# Single and paired changes in a minibinder against a CheW-like domain

The target is a CheW-like domain-containing protein from Methylophaga, and the sequence used may be one domain of the full protein. The binder is a 90-residue helical minibinder.

Target sequence: MSEQGNFVHCMLIPLEQRYLLLPNTAVAEVLPMPKLNQQSQSRIKISWREQDMPIVDLEQLLGQQTHSTSASKVCIVNALNRDSELTVYAFPCWGAPQLITVNEFALQPTHDESHSEYIHCQLKIGNKVAVIPQLDNIESYLKNLA

Starting binder: SEEEALRRLDREAERVLRFLRRAARSPRFRSGAARAILYLLYLSFRAIRARGERYLRRLARTLPGGPEALDRYQRKFDRRKERIRREARR

Co-folded model of the target and the binder:
């Protein structure tokens, strides 16, 4: 029972062109890319443990062209919205996530902020560009696609 | 056990709340990086609470007297917290 300092245990999740930064507690599981049930970009779902869950490519939401079939893994996230039927969803990963512990000295703010409702902020960790996503808006987007 | 799992989730939520309260009042969180740390902790808290609530609802549906069992757990936990607070003051 220690008084924790001002650090957070996180996953640094490789996207195609940058990184996604999430606290470990938001990540349910990282798995190899399972069989895709739908081939439409707006309706792609994955089949996992006898349930379907939506998969969303954040960089596609930002308007970038991505090659979603080249992602080798999925990062499954616990939905934040407690009143939604959406309980889990996934981000495609272009490699293995890294477990990192961050404090304010590990995060370098940038002046090149992405202007998107799906991003809370963009920052640097070492030489890597990472984004902290706006999960409430992403979850609203996924809910409206159903 | 399910009781133990619920206690762990509550302790994690309490730890996050204490940290956020301390961080919000600390002058060390004046920079954009410091605010990003606060936001990551906020996301962590949101995720823990959402998972814990879903877990509790699932338990309540699957147990005989499920809602009453959940209430008993919460009352037991609250009594234990109060007991610890009283002992710490002596």
């Amino acid at each position: 029972m220690s008084e924790q300092g001002n650090f957070v245990h996180c996953m640094l999740i490789p996207l195609e062109q940058r990184y996604l930064l999430l606290p470990n507690t938001a990540v349910a599981e990282v798995l190899p890319m399972p069989k895709l049930n739908q081939q439409s970009q707006s309706r792609i779902k994955i089949s996992w443990r006898e349930q379907d869950m939506p998969i969303v490519d954040l960089e596609q939401l930002l308007g970038q062209q991505t090659h979603s079939t080249s992602a080798s893994k999925v990062c499954i996230v616990n939905a934040l919205n407690r009143d939604s039927e959406l309980t889990v969803y996934a981000f495609p990963c272009w490699g293995a996530p890294q477990l990192i512990t961050v404090n304010e000295f590990a995060l370098q703010p940038t002046h090149d902020e992405s202007h998107s409702e799906y991003i809370h902020c963009q920052l640097k960790i070492g030489n890597k560009v990472a984004v902290i996503p706006q999960l409430d808006n992403i979850e609203s987007y996924l809910k409206n696609l159903a | 056990s399910e009781e133990e799992a619920l206690r762990r989730l509550d302790r994690e939520a309490e730890r996050v709340l204490r940290f956020l309260r301390r961080a919000a009042r600390s002058p060390r969180f004046r920079s954009g990086a410091a605010r990003a740390i606060l936001y990551l902790l906020y996301l962590s808290f949101r995720a823990i609470r959402a998972r814990g609530e879903r877990y509790l609802r699932r338990l309540a549906r699957t147990l005989p007297g499920g809602p009453e069992a959940l209430d008993r757990y919460q009352r037991k936990f609250d009594r234990r917290k109060e007991r610890i607070r009283r002992e710490a003051r002596r």

The site has a hydrophobic centre formed by target Val8, Leu21, Pro23 and Ile132. Target Glu104 and Leu107 lie toward one end, and Leu80, Arg82 and Asp136 toward the other. The starting binder lays its second helix across this surface.

All structures, and all verdicts on whether binding improves, declines or holds, come from computation rather than measurement. Each round changes the working design, the best binder so far, and is compared with it.

## 1. Ser44 to Phe and Arg46 to Leu

Changing Ser44 to Phe and Arg46 to Leu, both in helix 2, weakens predicted binding. Phe44 lies against target Pro23 and Thr25 but cannot make the serine's hydrogen bond to Thr25. Leu46 still touches target Leu80 but loses the salt bridge to target Asp136. Either polar loss could be responsible, and the starting binder remains the working design.

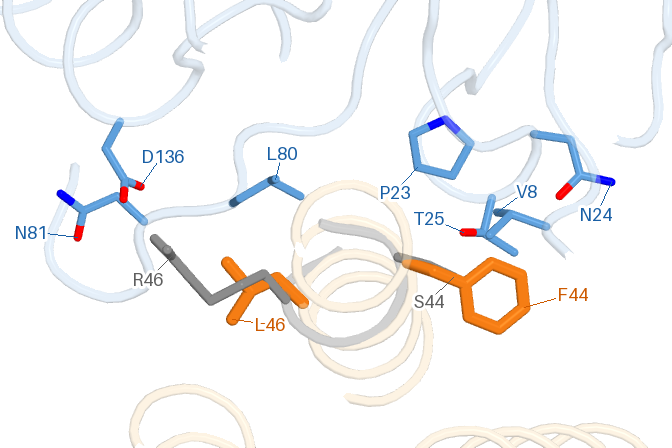
Ser44 to Phe and Arg46 to Leu near target Pro23, Thr25, Leu80 and Asp136, with old side chains gray, new ones orange and target residues blue, as in all close-ups. Throughout, dashed lines are the polar contacts of just the one model drawn; the discussion ignores those that don't recur across predictions.

## 2. Phe19 to Tyr and Ala36 to Gly

With Phe19 to Tyr in helix 1 and Ala36 to Gly in helix 2, the design ranks lower. Phe19 has no stable contact here, whereas Tyr19 reaches target Gly5 and Asn6 and hydrogen-bonds to Glu104. Gly36, like the alanine, only grazes the target around Leu107 and Cys121. The added contacts do not explain the decline, though glycine may destabilize the helix. Neither change is kept.

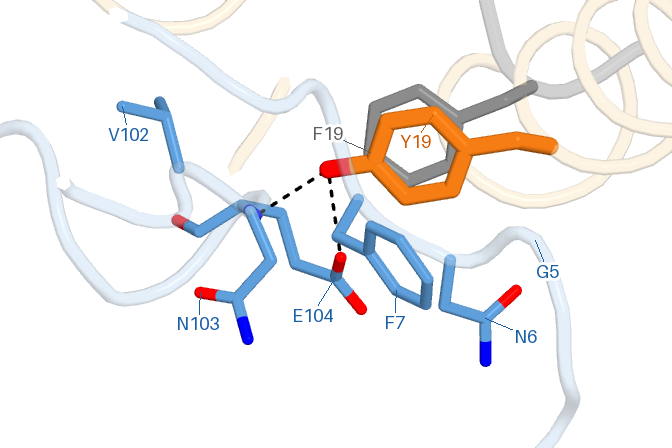
Phe19 to Tyr near target Gly5, Asn6 and Glu104, with the old binder overlaid on the new pose.

## 3. Leu41 to Ser and Ser44 to Glu

Predicted binding is stronger after Leu41 to Ser and Ser44 to Glu. Ser41 largely gives up the leucine's contact with target Val8, and Glu44 stays on target Pro23 without the hydrogen bond to Thr25. The gains appear elsewhere: binder Leu40 reaches target Pro23, binder Arg28 forms a salt bridge with target Glu104, and binder Arg49 hydrogen-bonds to the backbone of target Leu80.

This suggests that the helix settles into a better position, although neither change can be credited alone. Both enter the working design.

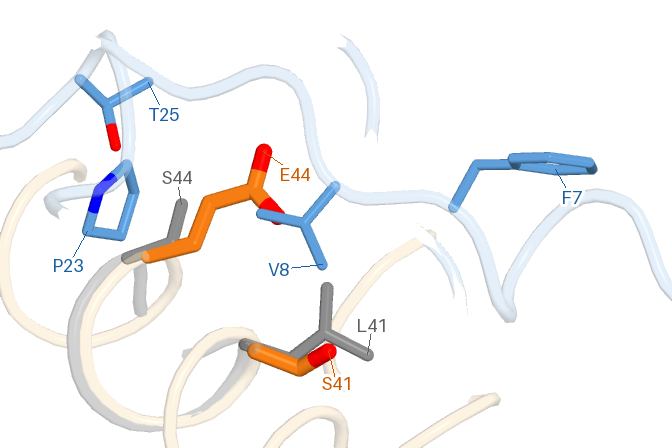
Leu41 to Ser and Ser44 to Glu near target Val8, Pro23 and Thr25.

## 4. Arg22 to Lys and Glu53 to Tyr

The pair Arg22 to Lys and Glu53 to Tyr ranks lower. In helix 1, Lys22 loses the arginine's contact with target Glu3. In helix 2, neutral Tyr53 loses both the packing and the salt bridge that glutamate makes with target Arg82. The contacts gained in round 3 also disappear, and the pair is discarded.

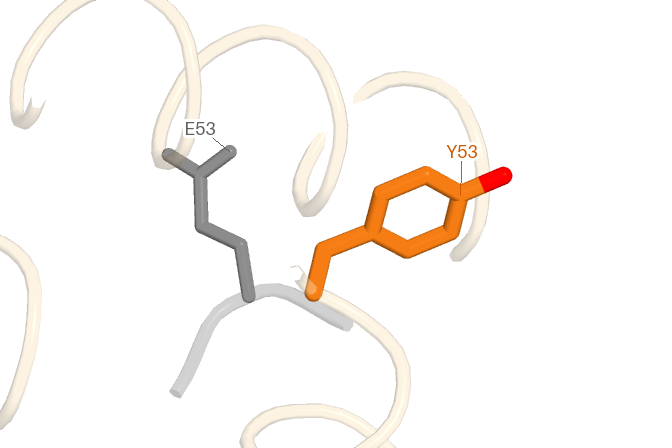
Glu53 to Tyr, with the old binder overlaid on the new pose and no target residue near enough to draw.

## 5. Ala36 to Met and Leu40 to Tyr

Ala36 to Met with Leu40 to Tyr ranks far lower, and no reliable bound arrangement emerges. In the working design, Leu40 sits in the hydrophobic centre among target Val8, Cys10, Leu21, Pro23 and Ile132. A larger ring with a polar hydroxyl may fit poorly there, but the effect of Met36 cannot be separated. Both are dropped.

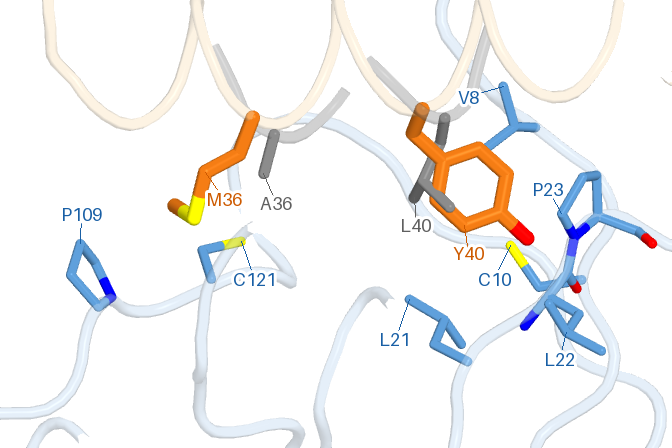
Ala36 to Met and Leu40 to Tyr near target Val8, Leu21, Pro23 and Cys121.

## 6. Phe19 to Tyr and Ala47 to Ser

Combining Phe19 to Tyr with Ala47 to Ser makes predicted binding much weaker. Tyr19 keeps the contacts with target Gly5 and Asn6 that Phe19 now has, and adds a hydrogen bond to the Gly5 backbone. Ser47, like the alanine, rests on target Thr25 and Ala26, where a hydroxyl may be costly to bury. Binder Leu40 loses target Pro23, but the contacts hardly account for so large a decline. The working design stands.

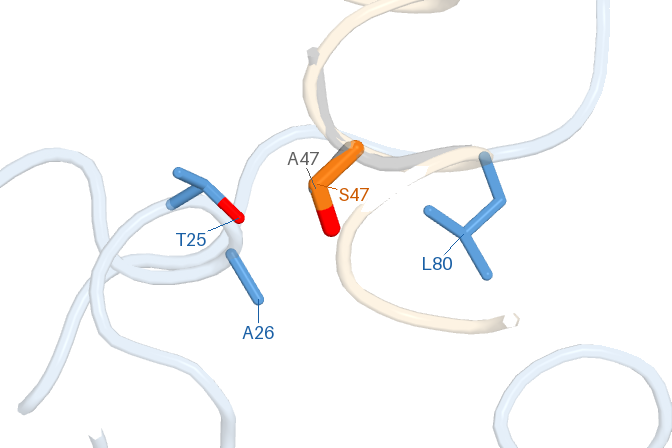
Ala47 to Ser near target Thr25, Ala26 and Leu80.

## 7. Phe19 to Leu and Ile37 to Val

Phe19 to Leu together with Ile37 to Val ranks lower. Leu19 no longer holds target Gly5 and Asn6. Val37 picks up target Asn6 and keeps Asn103 and Glu104, but loses the hydrophobic Val102 and Leu107. Both replacements are smaller and seem to cover the surface less well. Neither is retained.

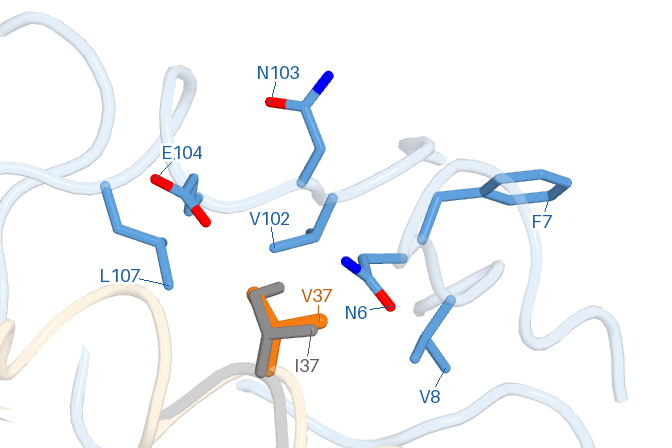
Ile37 to Val near target Asn6, Val102, Glu104 and Leu107.

## 8. Tyr39 to Val and Glu44 to Ala

Predicted binding is essentially unchanged by Tyr39 to Val and Glu44 to Ala. Val39 keeps target His120 but loses the tyrosine's contact with Ile132 and hydrogen bond to Gln134. Ala44 stays on target Pro23 and makes a backbone hydrogen bond to Thr25, while binder Arg15 gains contact with target Phe7. Either both original side chains are dispensable or gains offset losses. The working design stays as it is.

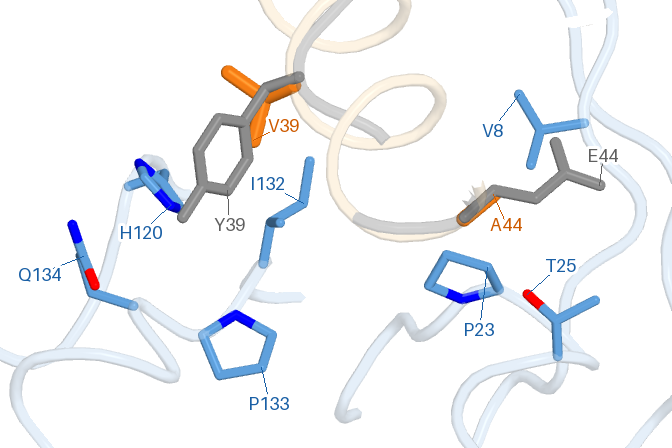
Tyr39 to Val and Glu44 to Ala near target Pro23, Thr25, His120 and Gln134.

## 9. Phe19 to Asn and Gln74 to Trp

The design ranks lower with Phe19 to Asn and Gln74 to Trp. The small, polar Asn19 loses target Gly5 and Asn6. In helix 3, Trp74 fails to keep the glutamine's contact with target Arg82 despite its larger surface. Contact is thus lost at both ends of the site, and the changes are set aside.

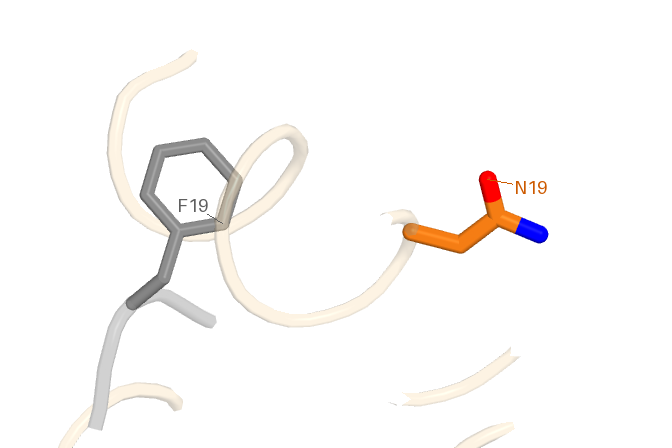
Phe19 to Asn, with the old binder overlaid on the new pose and no target residue near enough to draw.

## 10. Arg35 to Leu

Arg35 to Leu, in helix 2, weakens predicted binding sharply and is not kept. Both side chains only brush target His120, so direct contacts do not explain the result. Binder Leu40 loses target Pro23, and binder Arg49 loses its bond to target Leu80. The arginine may matter indirectly, through the binder's fold or overall charge.

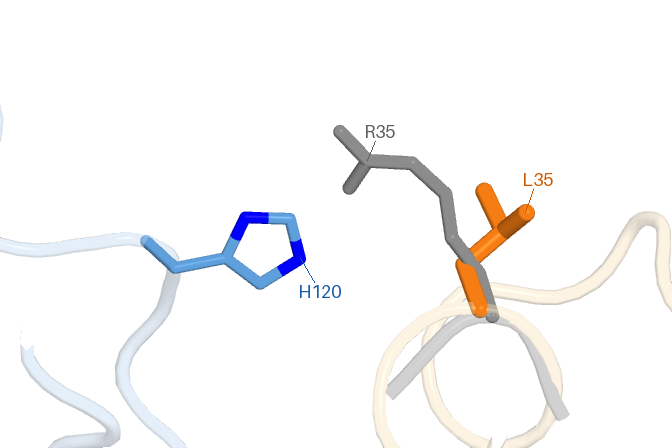
Arg35 to Leu beside target His120.

## 11. Ala33 to Trp

With Ala33 changed to Trp, the design ranks far lower. The alanine, early in helix 2, fits against target Glu104 and Leu107, while the tryptophan keeps only Glu104. Binder Leu40 also loses target Val8 and Pro23, suggesting that the bulky ring levers the helix away from the hydrophobic centre. Ala33 stays.

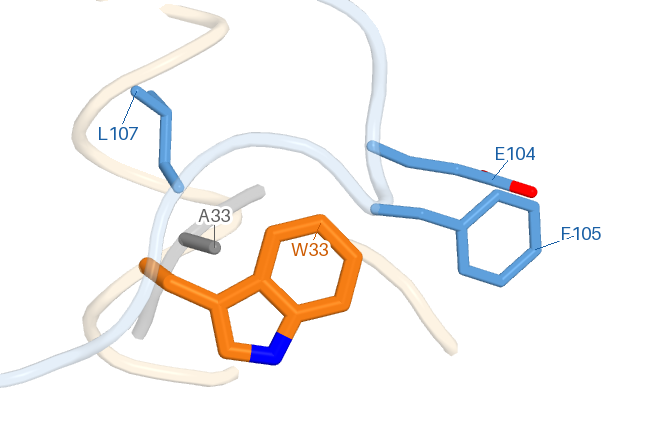
Ala33 to Trp near target Glu104, Phe105 and Leu107.

## 12. Arg22 to Asn

Arg22 to Asn gives weaker predicted binding. The arginine lies against target Glu3, whereas the asparagine has no lasting contact. A short, neutral side chain probably suits this acidic part of the target's N-terminus less well, and the change is dropped.

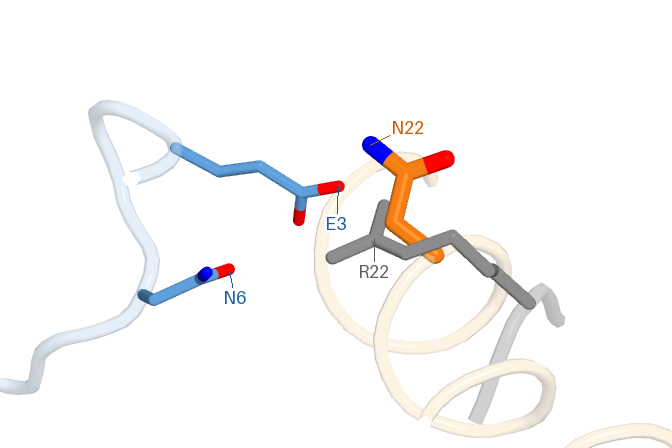
Arg22 to Asn near target Glu3 and Asn6.

## 13. Glu53 to Lys

Reversing a charge with Glu53 to Lys ranks lower. The salt bridge and packing with target Arg82 vanish, as expected when two positive groups face each other. Tyrosine loses the same contacts in round 4, so both results point to a preference for an acidic residue here. Glu53 is retained.

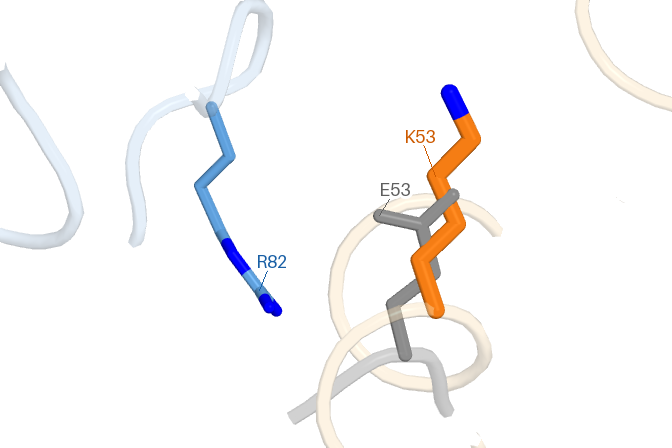
Glu53 to Lys near target Arg82.

## 14. Ile37 to Val

On its own, Ile37 to Val weakens predicted binding. Valine keeps target Asn103 and Glu104 but again loses Val102 and Leu107, and binder Leu40 slips off target Pro23. The isoleucine's extra carbon appears necessary to reach the hydrophobic partners, which may explain at least part of round 7. Ile37 stays.

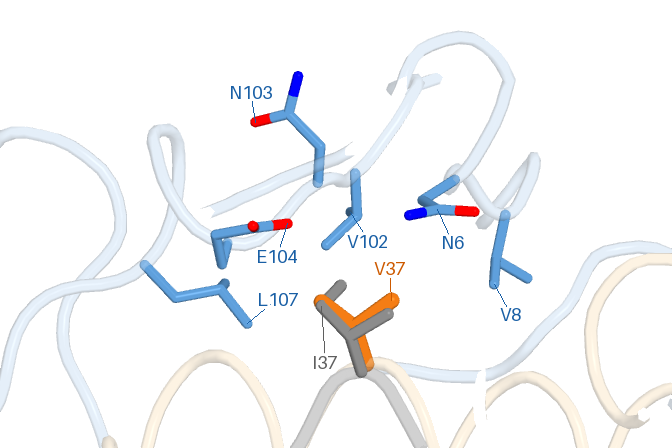
Ile37 to Val near target Val102, Asn103, Glu104 and Leu107.

## 15. Leu40 to Trp and Ala47 to Phe

Leu40 to Trp with Ala47 to Phe ranks far lower, leaving no dependable model of the complex. The changes put large rings where leucine fills the hydrophobic centre and alanine sits close to target Thr25 and Ala26. Crowding is plausible at either position and would agree with round 5, although neither round isolates position 40. The pair is discarded.

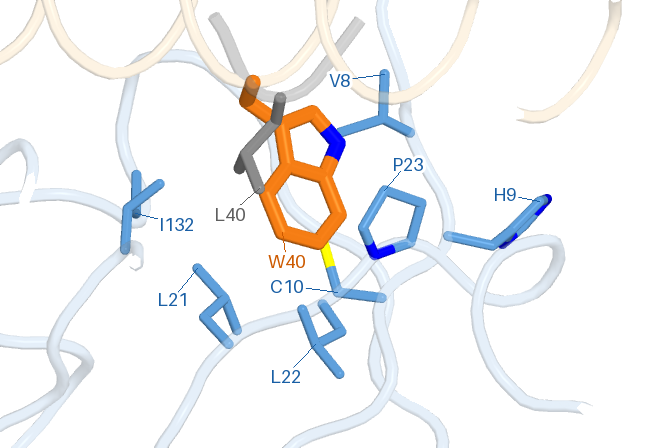
Leu40 to Trp near target Val8, Cys10, Leu21, Pro23 and Ile132.

## 16. Arg22 to Lys

Arg22 to Lys alone ranks about level with the working design and is not adopted. Lysine gives up target Glu3 and only skims Gln4. Since asparagine also loses Glu3 but ranks lower, length or positive charge seems to matter more than that particular contact. The result also points to Glu53 to Tyr as the likelier cause of the decline in round 4.

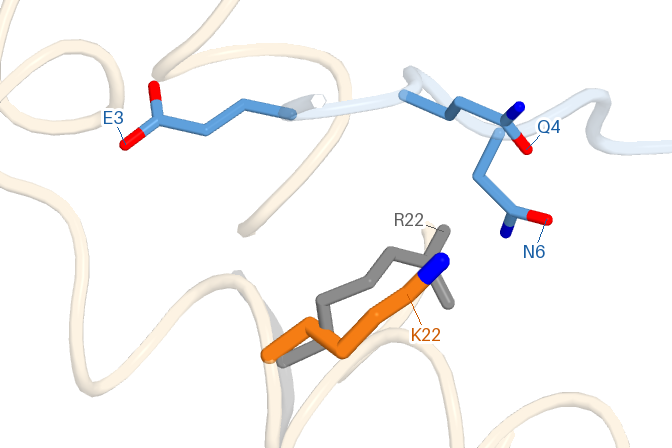
Arg22 to Lys near target Glu3, Gln4 and Asn6.

## 17. Phe19 to Met and Arg28 to Pro

Predicted binding is weaker with Phe19 to Met and Arg28 to Pro. Met19 keeps target Asn6 but loses Gly5. Pro28, in the loop before helix 2, removes the salt bridge to target Glu104 and may also restrict the loop's shape. Either change could contribute, and neither is carried forward.

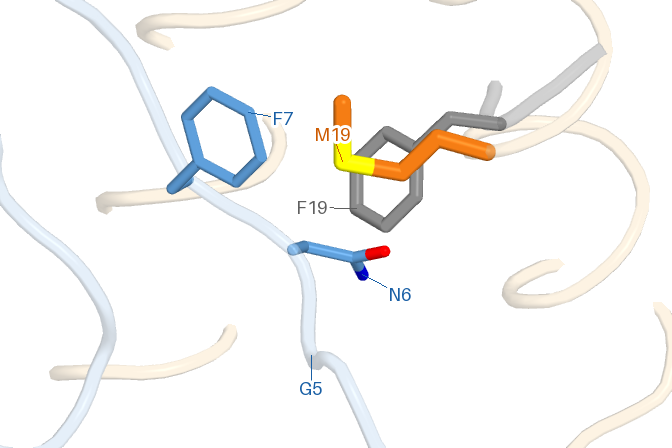
Phe19 to Met near target Gly5, Asn6 and Phe7.

## 18. Arg28 to Phe

The single change Arg28 to Phe ranks lower. The uncharged ring cannot form the salt bridge with target Glu104 and finds no stable contact in its place. Together with the proline result, this suggests that the charge pair helps secure the loop. Arg28 remains.

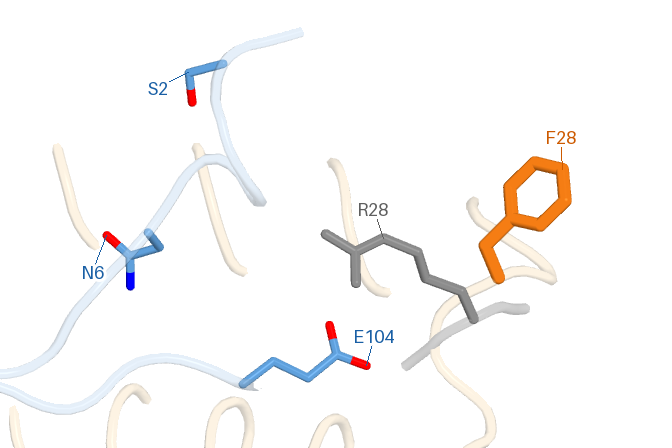
Arg28 to Phe near target Ser2, Asn6 and Glu104.

## 19. Ala36 to Leu

Ala36 to Leu strengthens predicted binding. The alanine only grazes target Leu107, Cys121, Leu123 and Ile132, whereas leucine packs against Leu107, Pro109 and Cys121, apparently filling an underused hydrophobic space. Binder Ala33 shifts from target Leu107 to Pro109, and binder Leu40 gives up target Cys10.

Leu36 enters the working design. Its fit makes Tyr40 the likelier problem in round 5, though methionine at 36 is never tested alone.

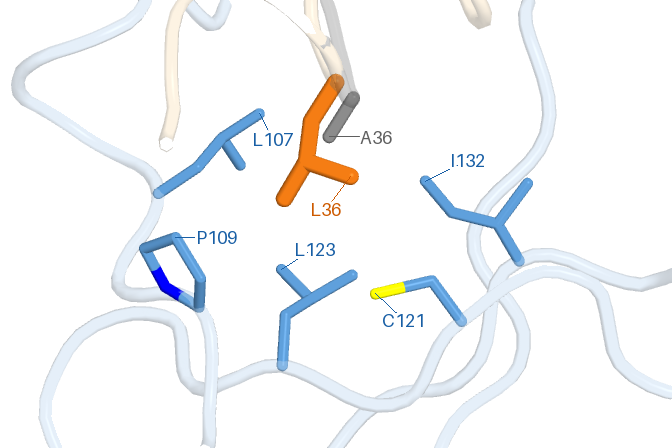
Ala36 to Leu near target Leu107, Pro109, Cys121, Leu123 and Ile132.

## The final design and what the target favors

The best design comes from round 19 and carries Ala36 to Leu, Leu41 to Ser and Ser44 to Glu. It ranks far higher than the starting binder, and its interface is predicted with confidence. In this model, binder Ser41 also hydrogen-bonds to target Asn6.

Final binder: SEEEALRRLDREAERVLRFLRRAARSPRFRSGAARLILYLSYLEFRAIRARGERYLRRLARTLPGGPEALDRYQRKFDRRKERIRREARR

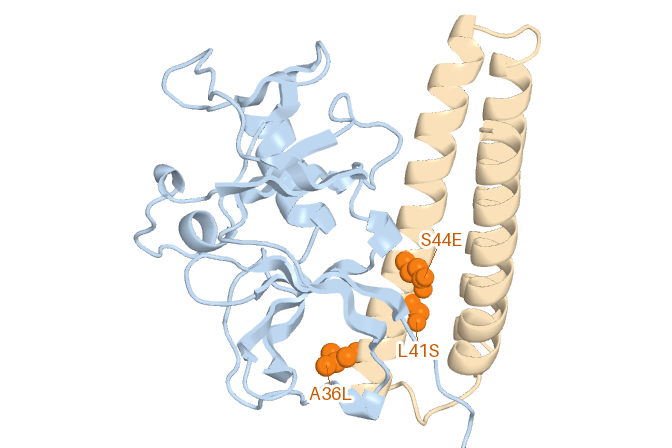
The final complex, with the target pale blue, the binder pale orange and the side chains that differ from the start as orange spheres.

The predictions favor a second helix with closely fitted aliphatic side chains. On the binder, Leu36 meets target Leu107, Pro109 and Cys121, Ile37 reaches target Val102 and Leu107, and Leu40 occupies the centre at target Val8, Leu21, Pro23 and Ile132. Alanine suits binder position 33 and probably 47. Ser41 and Glu44 are favored as a pair, although Ala44 is tolerated alongside Val39.

Around this core, the predictions favor complementary charges: binder Arg28 with target Glu104, binder Glu53 with target Arg82 and, less certainly, binder Arg46 with target Asp136. Binder position 22 accepts arginine or lysine. Arg35 is worth keeping despite its slight contact, as is Phe19, whose replacements all rank lower but are tested only in pairs.

The changes to avoid are large rings at binder positions 33 and 40, and possibly 47, a shorter side chain at 37, and loss of the charges at 22, 28, 35 and 53.